The surface this nanobody covers on its target, a CoA-binding domain-containing protein, is a patchwork of helices and loops, with charged side chains scattered among hydrophobic ones. Every structure and every effect on binding described here was computed, and none was measured.

The target sequence: MERDSCTDDDIRKIYTLKNIAVVGMSKNPDKAAHYVPRYLIDNGFNVIPVNPTATEILGRKCYPTLLDVPDTVDIVDVFRPSDQVLQVIEESVKIKPKVIWLQEGIHNLEAEDVARKAGIPIVVFNRCMLAEHQRLF

The starting nanobody: QVQLQESGGGLVQPGGSLRLSCIASGRTSSLVHMGWFRQVPGKERTFVSGISTRSGRTYYVNSVKGRFTISRDRAKNTVYLQMNSLKPEDTAVYYCAASISWNSPAYWGQGTQVTVSS

This is the structural model for those sequences.
């Protein structure tokens, strides 16, 4: 699976942002969609769970959709299968985040192109926010 | 389709070390991640450390980073967890886990007990 063209400096700058909406965040502690956002919380990021099947995850109010999030969202962090990413990206661009981040194992060229054409400054794919944070900090 | 067998648990004093091993057998070519979770009785199982079988990239929770090291011997289909500077709060059953997709483990070992006690 290919990687984006982001440099290490590009990735470091992303971690200066605080507000992360996690689409597909899970209550199940066995899943990366749980323990990756847990790591981000533990490292001082403001994680906002987005999942239509839950009302609270890790003590934080969980919103059914990105459009329901009242907070400013800097980063949309996506834990959805690659074939469901386009729908998530189309919703994400409406809130104009600075970053759309597709987690490890997730890559959709059509959706990534949609995000860039909509003016999203940074699109990251097939990287884990936990792993990249540990590699760079 | 994949079987995981842990070994290396035991009783150790605070500050001591243990090395856990997990041997994978069966259809291992489809695995994309392997790692370790731990569970204290009465609490949820939690992630400890992982390694990508594709890139070799390693992952740790904050509470173990710097003390635990995950590594892989590709030829033996074995993943190791070197645990140094052990603390009483590291006491748990440690489970090896393997995934065919990065999000969720598909296979689990039966667990190995680690007890850190003076």
């Amino acid at each position: 699976m290919e990687r984006d063209s982001c440099t290490d400096d590009d990735i470091r700058k992303i971690y200066t942002l605080k507000n992360i909406a996690v689409v597909g965040m899970s209550k199940n502690p066995d899943k990366a969609a749980h323990y990756v956002p847990r790591y981000l919380i533990d490292n001082g990021f403001n994680v906002i769970p987005v999942n239509p099947t839950a009302t609270e995850i890790l003590g934080r109010k969980c919103y059914p959709t990105l459009l329901d999030v009242p907070d400013t969202v800097d980063i949309v962090d996506v834990f959805r299968p690659s074939d469901q990413v386009l729908q998530v990206i189309e919703e994400s661009v409406k809130i104009k985040p600075k970053v759309i981040w597709l987690q490890e194992g997730i890559h959709n060229l059509e959706a990534e192109d949609v995000a860039r054409k909509a003016g999203i400054p940074i699109v990251v794919f097939n990287r884990c926010m936990l792993a990249e944070h540990q590699r760079l900090f | 389709q994949v079987q995981l067998q842990e070994s290396g648990g035991g009783l150790v004093q605070p500050g001591g070390s243990l090395r856990l091993s997990c041997i994978a057998s069966g259809r291992t070519s489809s695995l994309v991640h392997m790692g370790w979770f731990r569970q204290v009785p009465g609490k949820e199982r939690t992630f400890v450390s992982g390694i990508s079988t594709r890139s070799g990239r390693t992952y740790y929770v904050n509470s173990v980073k710097g003390r635990f090291t995950i590594s892989r011997d590709r030829a033996k289909n074995t993943v190791y967890l070197q645990m140094n500077s052990l603390k009483p709060e590291d006491t748990a059953v440690y489970y090896c886990a393997a995934s065919i997709s990065w999000n969720s483990p598909a296979y689990w070992g039966q667990g190995t007990q680690v007890t850190v006690s003076s």

Residues are numbered sequentially along each chain, without an antibody numbering scheme. At the start, the binder's CDR2 lay against the target helix bearing Leu130, Ala131 and Arg135, while CDR3 reached from the target's Lys31 across to Phe79 and Gly105. The binder's framework covered target Asp30 and Tyr35. Each step made one or more swaps in the running best and was compared with it.

The first step, N103Y in CDR3, rendered the binder far less potent in the prediction. Asn103 had rested against the target's Lys31 and hydrogen-bonded to the backbone of Ala32 and Ala33. Tyrosine lay against Arg80, Pro81 and Ile106 instead. Binder Trp102 lost touch with target Phe79 and Ile106, and binder His33 lost its hydrogen bond to Glu104, suggesting that the ring crowded its neighbours.

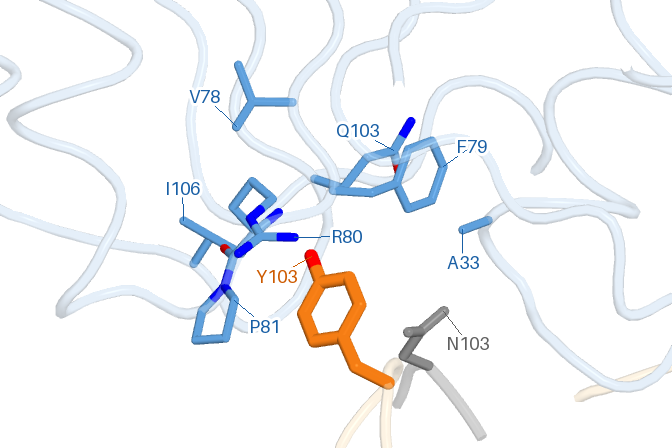
N103Y near target Ala33, Phe79, Arg80, Pro81 and Ile106, with the old side chain gray, the new one orange and target residues blue. In every panel, a dashed line is a polar contact in that particular model; the discussion ignores those that don't recur across predictions.

Next came S52G in CDR2, whose predicted binding underperformed the running best. Serine had only grazed the target's Glu104, and glycine made no consistent contact. Removing the side chain may have left a gap or made the loop floppier.

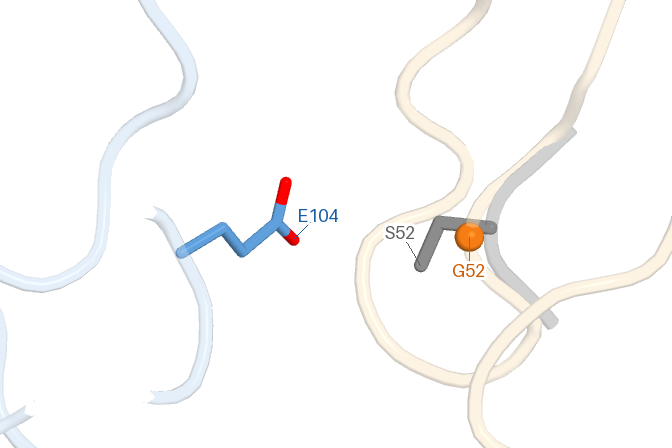
S52G beside target Glu104.

With R57W in place, the binder was expected to bind far more loosely. Arg57 in CDR2 had lain on the target's Ala131 and formed a salt bridge with Glu132, though it also sat near the like charges of Arg3 and Arg135. The variant could not be placed on the target with confidence, so it is only a guess that the rigid indole was too bulky.

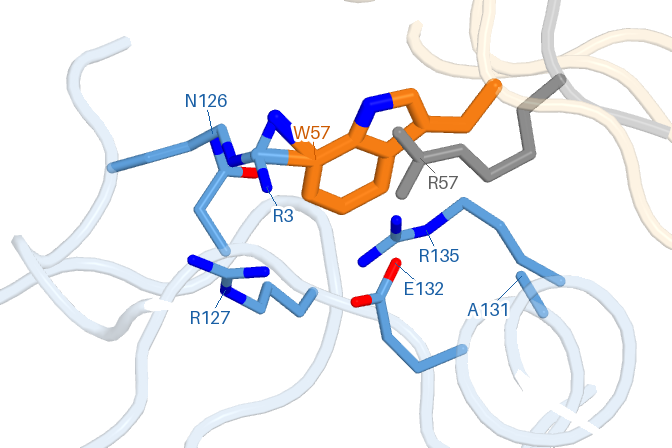
R57W among target Arg3, Ala131, Glu132 and Arg135.

As for S52L, predicted binding improved. Leucine settled against the target's Glu104, which serine had hardly reached, and binder Arg57 came to rest on Arg135. Binder His33 and Tyr59 gave up their hydrogen bonds to Glu104, and Tyr59 left Cys128. Taken with the glycine result, this suggests that filling the space mattered: even a glutamate has a nonpolar stem for leucine to lean on. This variant became the running best.

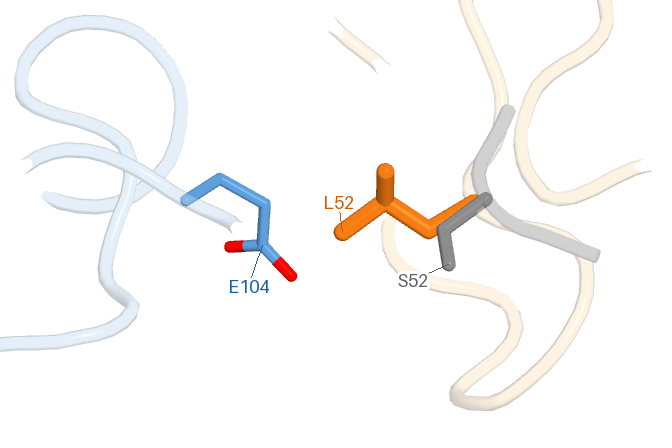
S52L beside target Glu104.

Introduced into this binder, N103R was a large setback for computed binding. Asn103 had still been hydrogen-bonded to the backbone of target Ala32 and Ala33, whereas the arginine variant had no reliable pose. Like tyrosine, arginine may simply be too large here, and its charge would be a poor match for the target's nearby Lys31.

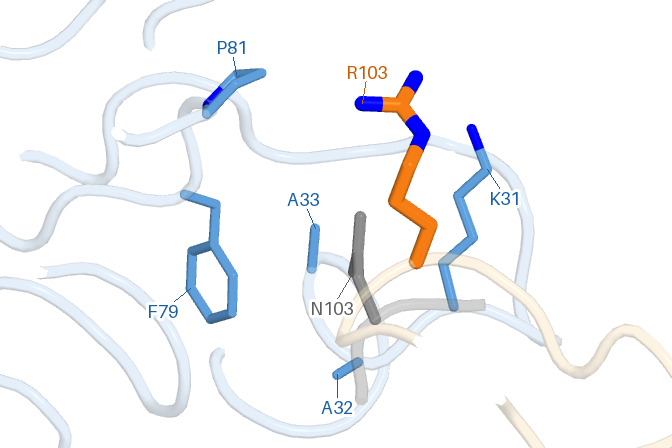
N103R near target Lys31, Ala32, Ala33 and Phe79.

N103D left the binder neither more nor less potent, by prediction. Aspartate traded the hydrogen bonds to the target's Ala32 and Ala33 for a salt bridge with Lys31. It is nearly the same size as asparagine, and the exchange seems to have been an even one. The running best kept Asn103.

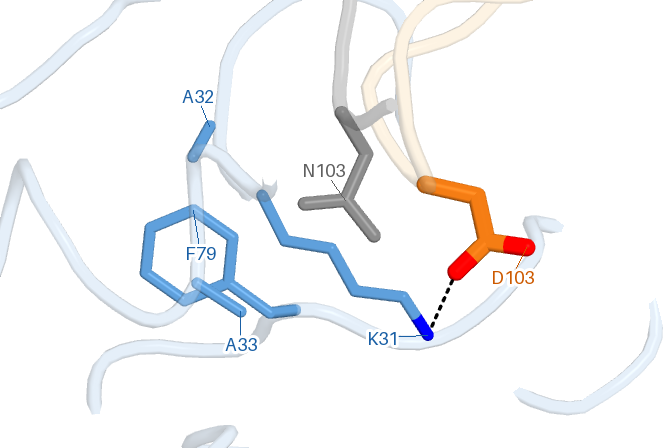
N103D near target Lys31, Ala32 and Ala33.

The T58I variant's modelled binding fell far short of the running best. Thr58 in CDR2 had only brushed the target's Gln134, yet with isoleucine there was no trustworthy placement of the binder. So faint a contact does not explain the result; perhaps threonine helps hold the binder's own shape.

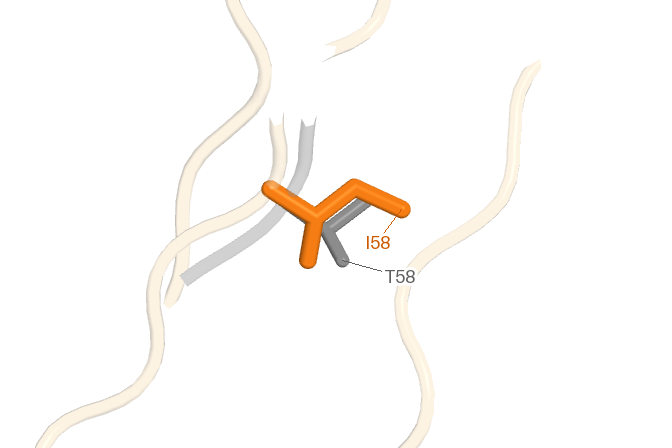
T58I, with the variant laid onto the earlier design's pose and no target residue close enough to draw.

Once P105D was made in CDR3, the binder was predicted to bind more tightly. Proline had rested against the target's Asp30, while aspartate formed a salt bridge with Lys31 next door. Giving that lysine a charged partner is the likely benefit, though removing proline also frees the backbone. The swap was carried forward.

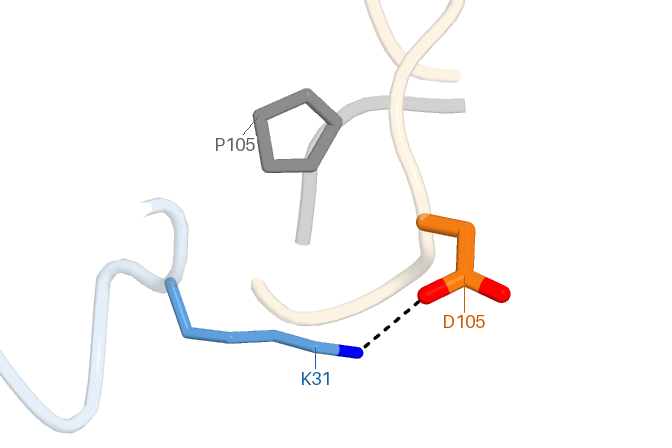
P105D with target Lys31, the old binder laid onto the new pose.

In the case of S104A, computed binding was essentially unaffected. Serine and alanine each just skimmed the target's Lys31, so the hydroxyl on this CDR3 residue apparently contributed little. The binder kept Ser104.

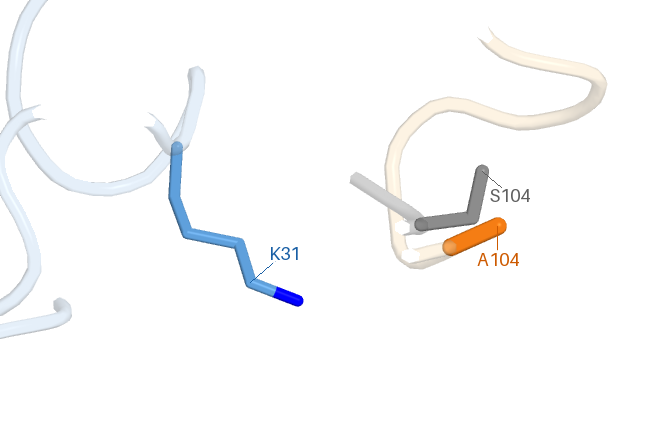
S104A beside target Lys31.

Introduced together, R57I/S101D/N103D were a setback for predicted binding. Ile57 lay on the target's Ala131 and Arg135, without the like-charge pairing that Arg57 had with the latter. Position 101 in CDR3 had no stable contact before or after, and Asp103 kept the backbone hydrogen bond that Asn103 by now made to target Lys31. These contacts do not account for the loss, and no single swap can be blamed.

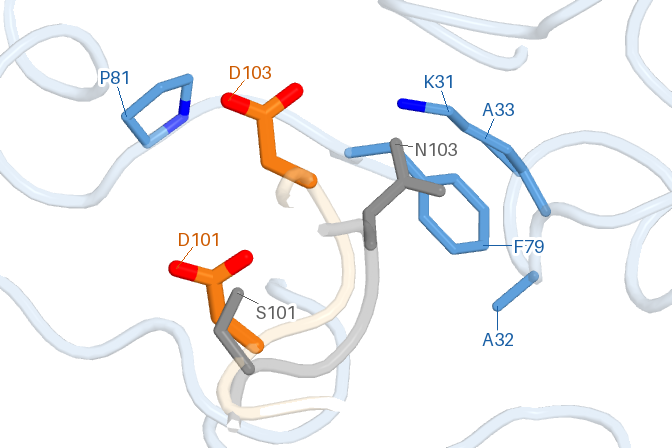
N103D and S101D, with target Lys31, Ala32, Phe79 and Pro81.

R57T/Y59F/S104Y made the binder less potent in the model. Thr57 shed the positive charge but scarcely reached the target's Ala131 and Arg135. Phe59 lay on Leu130 and Ala131 just as tyrosine had, and Tyr104 lost serine's light touch on Lys31. Thinner contact may have been the cost, but the swaps cannot be separated.

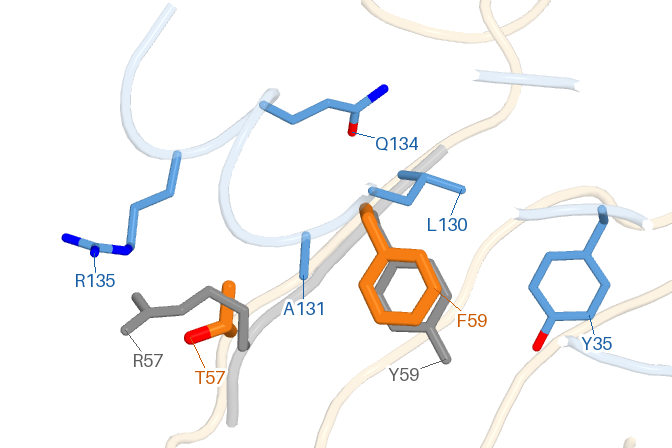
Y59F and R57T, with target Tyr35, Leu130, Ala131 and Arg135.

The R54F/N103T/S104D variant's expected binding also trailed the running best. In CDR2, Phe54 gave up a salt bridge with the target's Glu2 and leaned on Met1. Thr103 exchanged the backbone hydrogen bond to Lys31 for contact with Arg80 and Pro81, while Asp104 found no lasting partner. As a group, the swaps replaced polar links with surface contact, which apparently did not compensate.

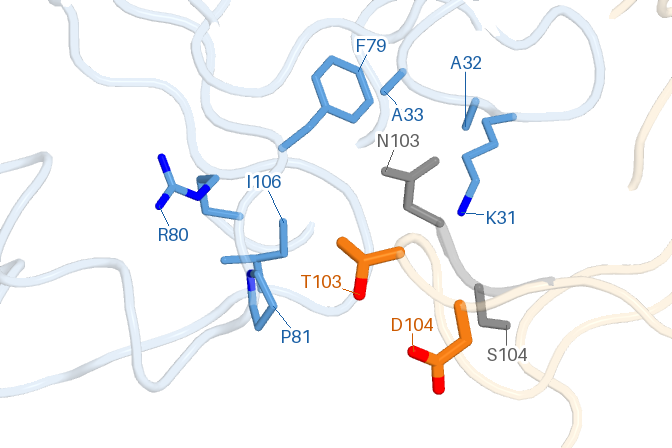
N103T and S104D, with target Lys31, Phe79, Arg80 and Pro81.

With R57I/S101D/W102A, the binder was computed to bind more tightly. Ile57 again covered the target's Ala131 and Arg135, and this time Asp101 reached Gly105. Trp102 had been spread over Ala32, Phe79, Glu104 and Cys128; the much smaller alanine touched Phe79 and Gln103 and formed a backbone-to-backbone hydrogen bond with Glu104. CDR1 joined in, with binder Val32 against Glu104 and Gly105 and His33 against Glu104.

Removing the indole plausibly let the binder sit closer to this target loop. Still, W102A was never tried alone, and the earlier combination containing R57I/S101D also carried N103D, so the credit belongs to the set. All three swaps entered the running best.

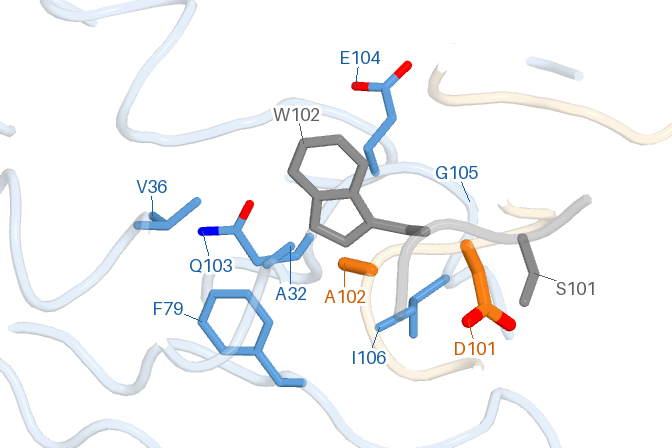
W102A and S101D, with target Phe79, Gln103, Glu104 and Gly105.

When it came to Y59V, predicted binding suffered badly. Valine still touched the target's Leu130 and Ala131, but contacts elsewhere fell away: binder Val32 with Gly105, Leu52 with Ala131, and Lys65 with Gln134. The broad, flat ring of tyrosine may seat CDR2 on this helix in a way that a short, branched side chain cannot.

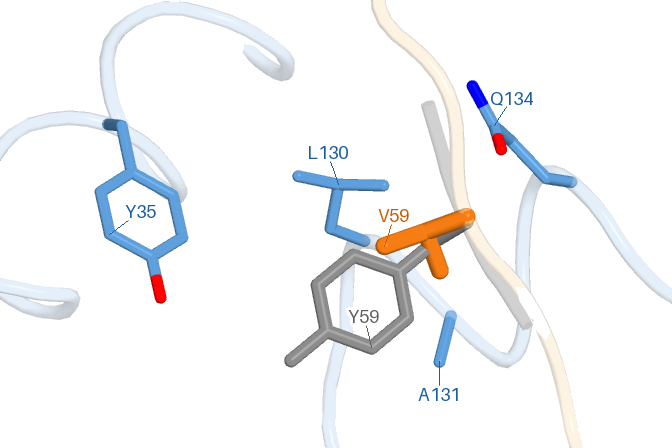
Y59V, with target Tyr35, Leu130, Ala131 and Gln134.

S55V in CDR2 was a neutral change for modelled binding. Either side chain made only glancing contact with the target's Arg3. Binder Ala102 gained contact with Glu104 while Leu52 lost Ala131, with no evident net effect. Ser55 stayed.

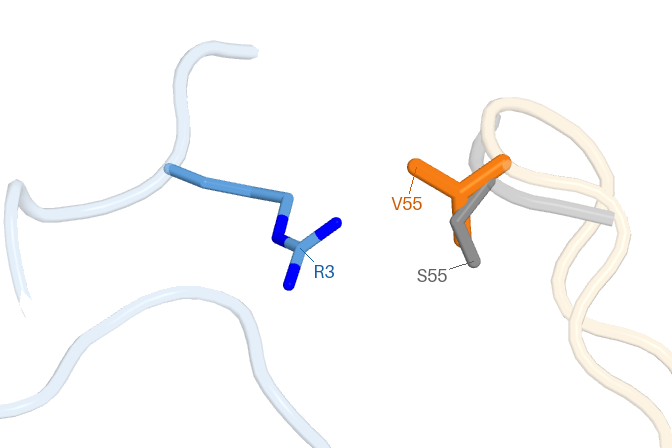
S55V beside target Arg3.

Y59R rendered the binder far less potent, according to the prediction. Arginine kept tyrosine's contacts with target Leu130 and Ala131, reached Cys128, hydrogen-bonded to Tyr35 and formed a salt bridge with Glu104. Binder Ala102 also gained contact with Glu104, but His33 lost it, and Leu52 came off Ala131. A richer set of contacts did not make a better design. As with valine, the missing ring is a reasonable suspect, and partly burying a charge may have added to the cost.

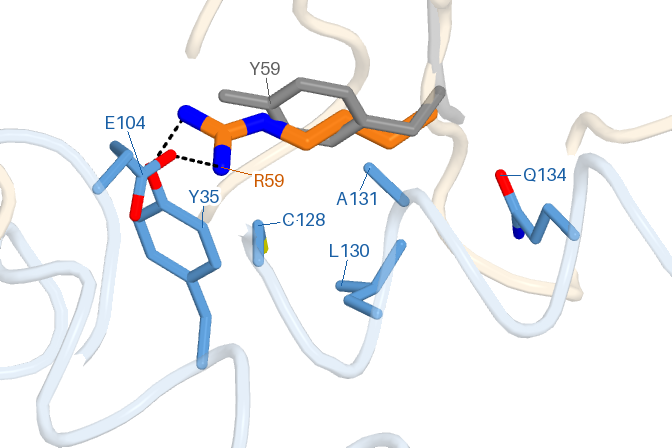
Y59R, with target Tyr35, Glu104, Cys128, Leu130 and Ala131.

The D105Y variant's predicted binding lagged far behind the running best. Tyrosine abandoned the salt bridge with the target's Lys31 to lie against Tyr35 and hydrogen-bond to it. The surrounding contacts shifted: binder Asn103 moved to Lys31 and Ala32, Ala102 exchanged Phe79 for Ile106, Asp101 left Gly105, and Leu52 left Ala131. Since aspartate beat both proline and tyrosine here, its charge pairing probably helps position CDR3.

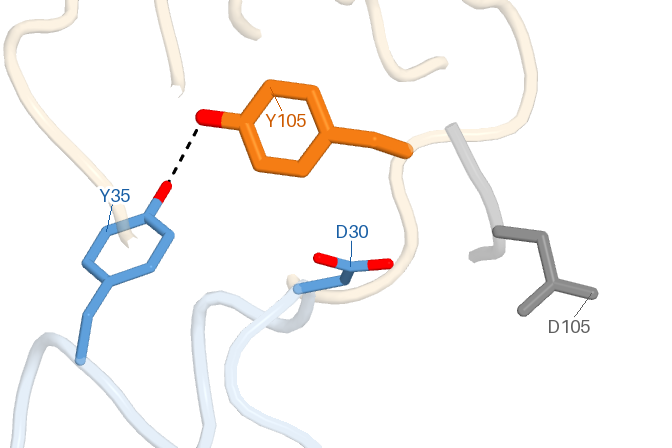
D105Y with target Asp30 and Tyr35, the old binder laid onto the new pose.

With R54Y/A102T/N103I, the binder was expected to bind more loosely. Tyr54 hardly met the target's Met1, on which arginine had rested. Thr102 touched Ala32, Phe79 and Glu104 and hydrogen-bonded to the Glu104 backbone. Ile103 kept the contacts asparagine now had with Phe79, Arg80 and Pro81, adding Ile106 and a backbone hydrogen bond to Lys31. However, binder Val32 lost Gly105, His33 lost Glu104 and Leu52 lost Ala131. Extra bulk in CDR3 may have pushed them away, though no swap was isolated.

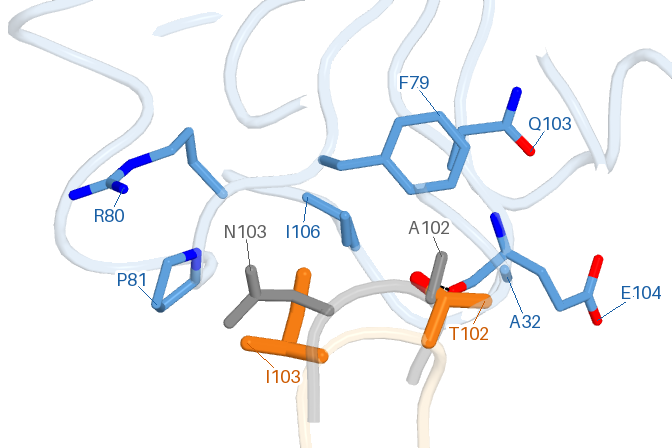
A102T and N103I, with target Phe79, Arg80, Pro81, Glu104 and Ile106.

The best design overall carried S52L/R57I/S101D/W102A/P105D. It was predicted to bind far better than the starting nanobody, with a confidently modelled interface.

Its sequence: QVQLQESGGGLVQPGGSLRLSCIASGRTSSLVHMGWFRQVPGKERTFVSGILTRSGITYYVNSVKGRFTISRDRAKNTVYLQMNSLKPEDTAVYYCAASIDANSDAYWGQGTQVTVSS

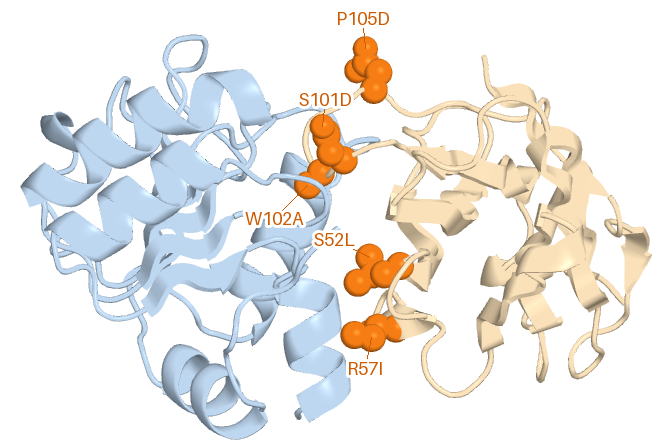
The final complex, with the target pale blue, the binder pale orange and the side chains that differ from the start shown as orange spheres.

What does this target want from a binder? Along its Leu130 to Arg135 helix, the predictions favor nonpolar cover from CDR2: leucine at 52, spanning target Glu104, Cys128 and Ala131, and the aromatic ring of Tyr59 on Leu130 and Ala131. At the target's Lys31, they favor an acidic partner, supplied by aspartate at binder position 105.

Around the target's Gln103 to Gly105 loop, they favor a close approach, with a small Ala102 bonding backbone to backbone and Val32, His33 and Asp101 alongside. Ala102 and Asp101 are supported only as a set with Ile57. Binder position 103 suits a compact polar residue, asparagine or aspartate. The framework's Phe37, Arg45, Phe47 and Trp108 covered target Asp30 and Tyr35 in both the starting and final designs, but were never varied.

The predictions argue against tyrosine or arginine at binder position 103, tryptophan at 57, glycine at 52, isoleucine at 58, valine or arginine at 59, and tyrosine at 105. Small swaps at 55 and 104 made little difference. Above all, they favor side chains that fit without dislodging their neighbours, even over ones that make more contacts of their own.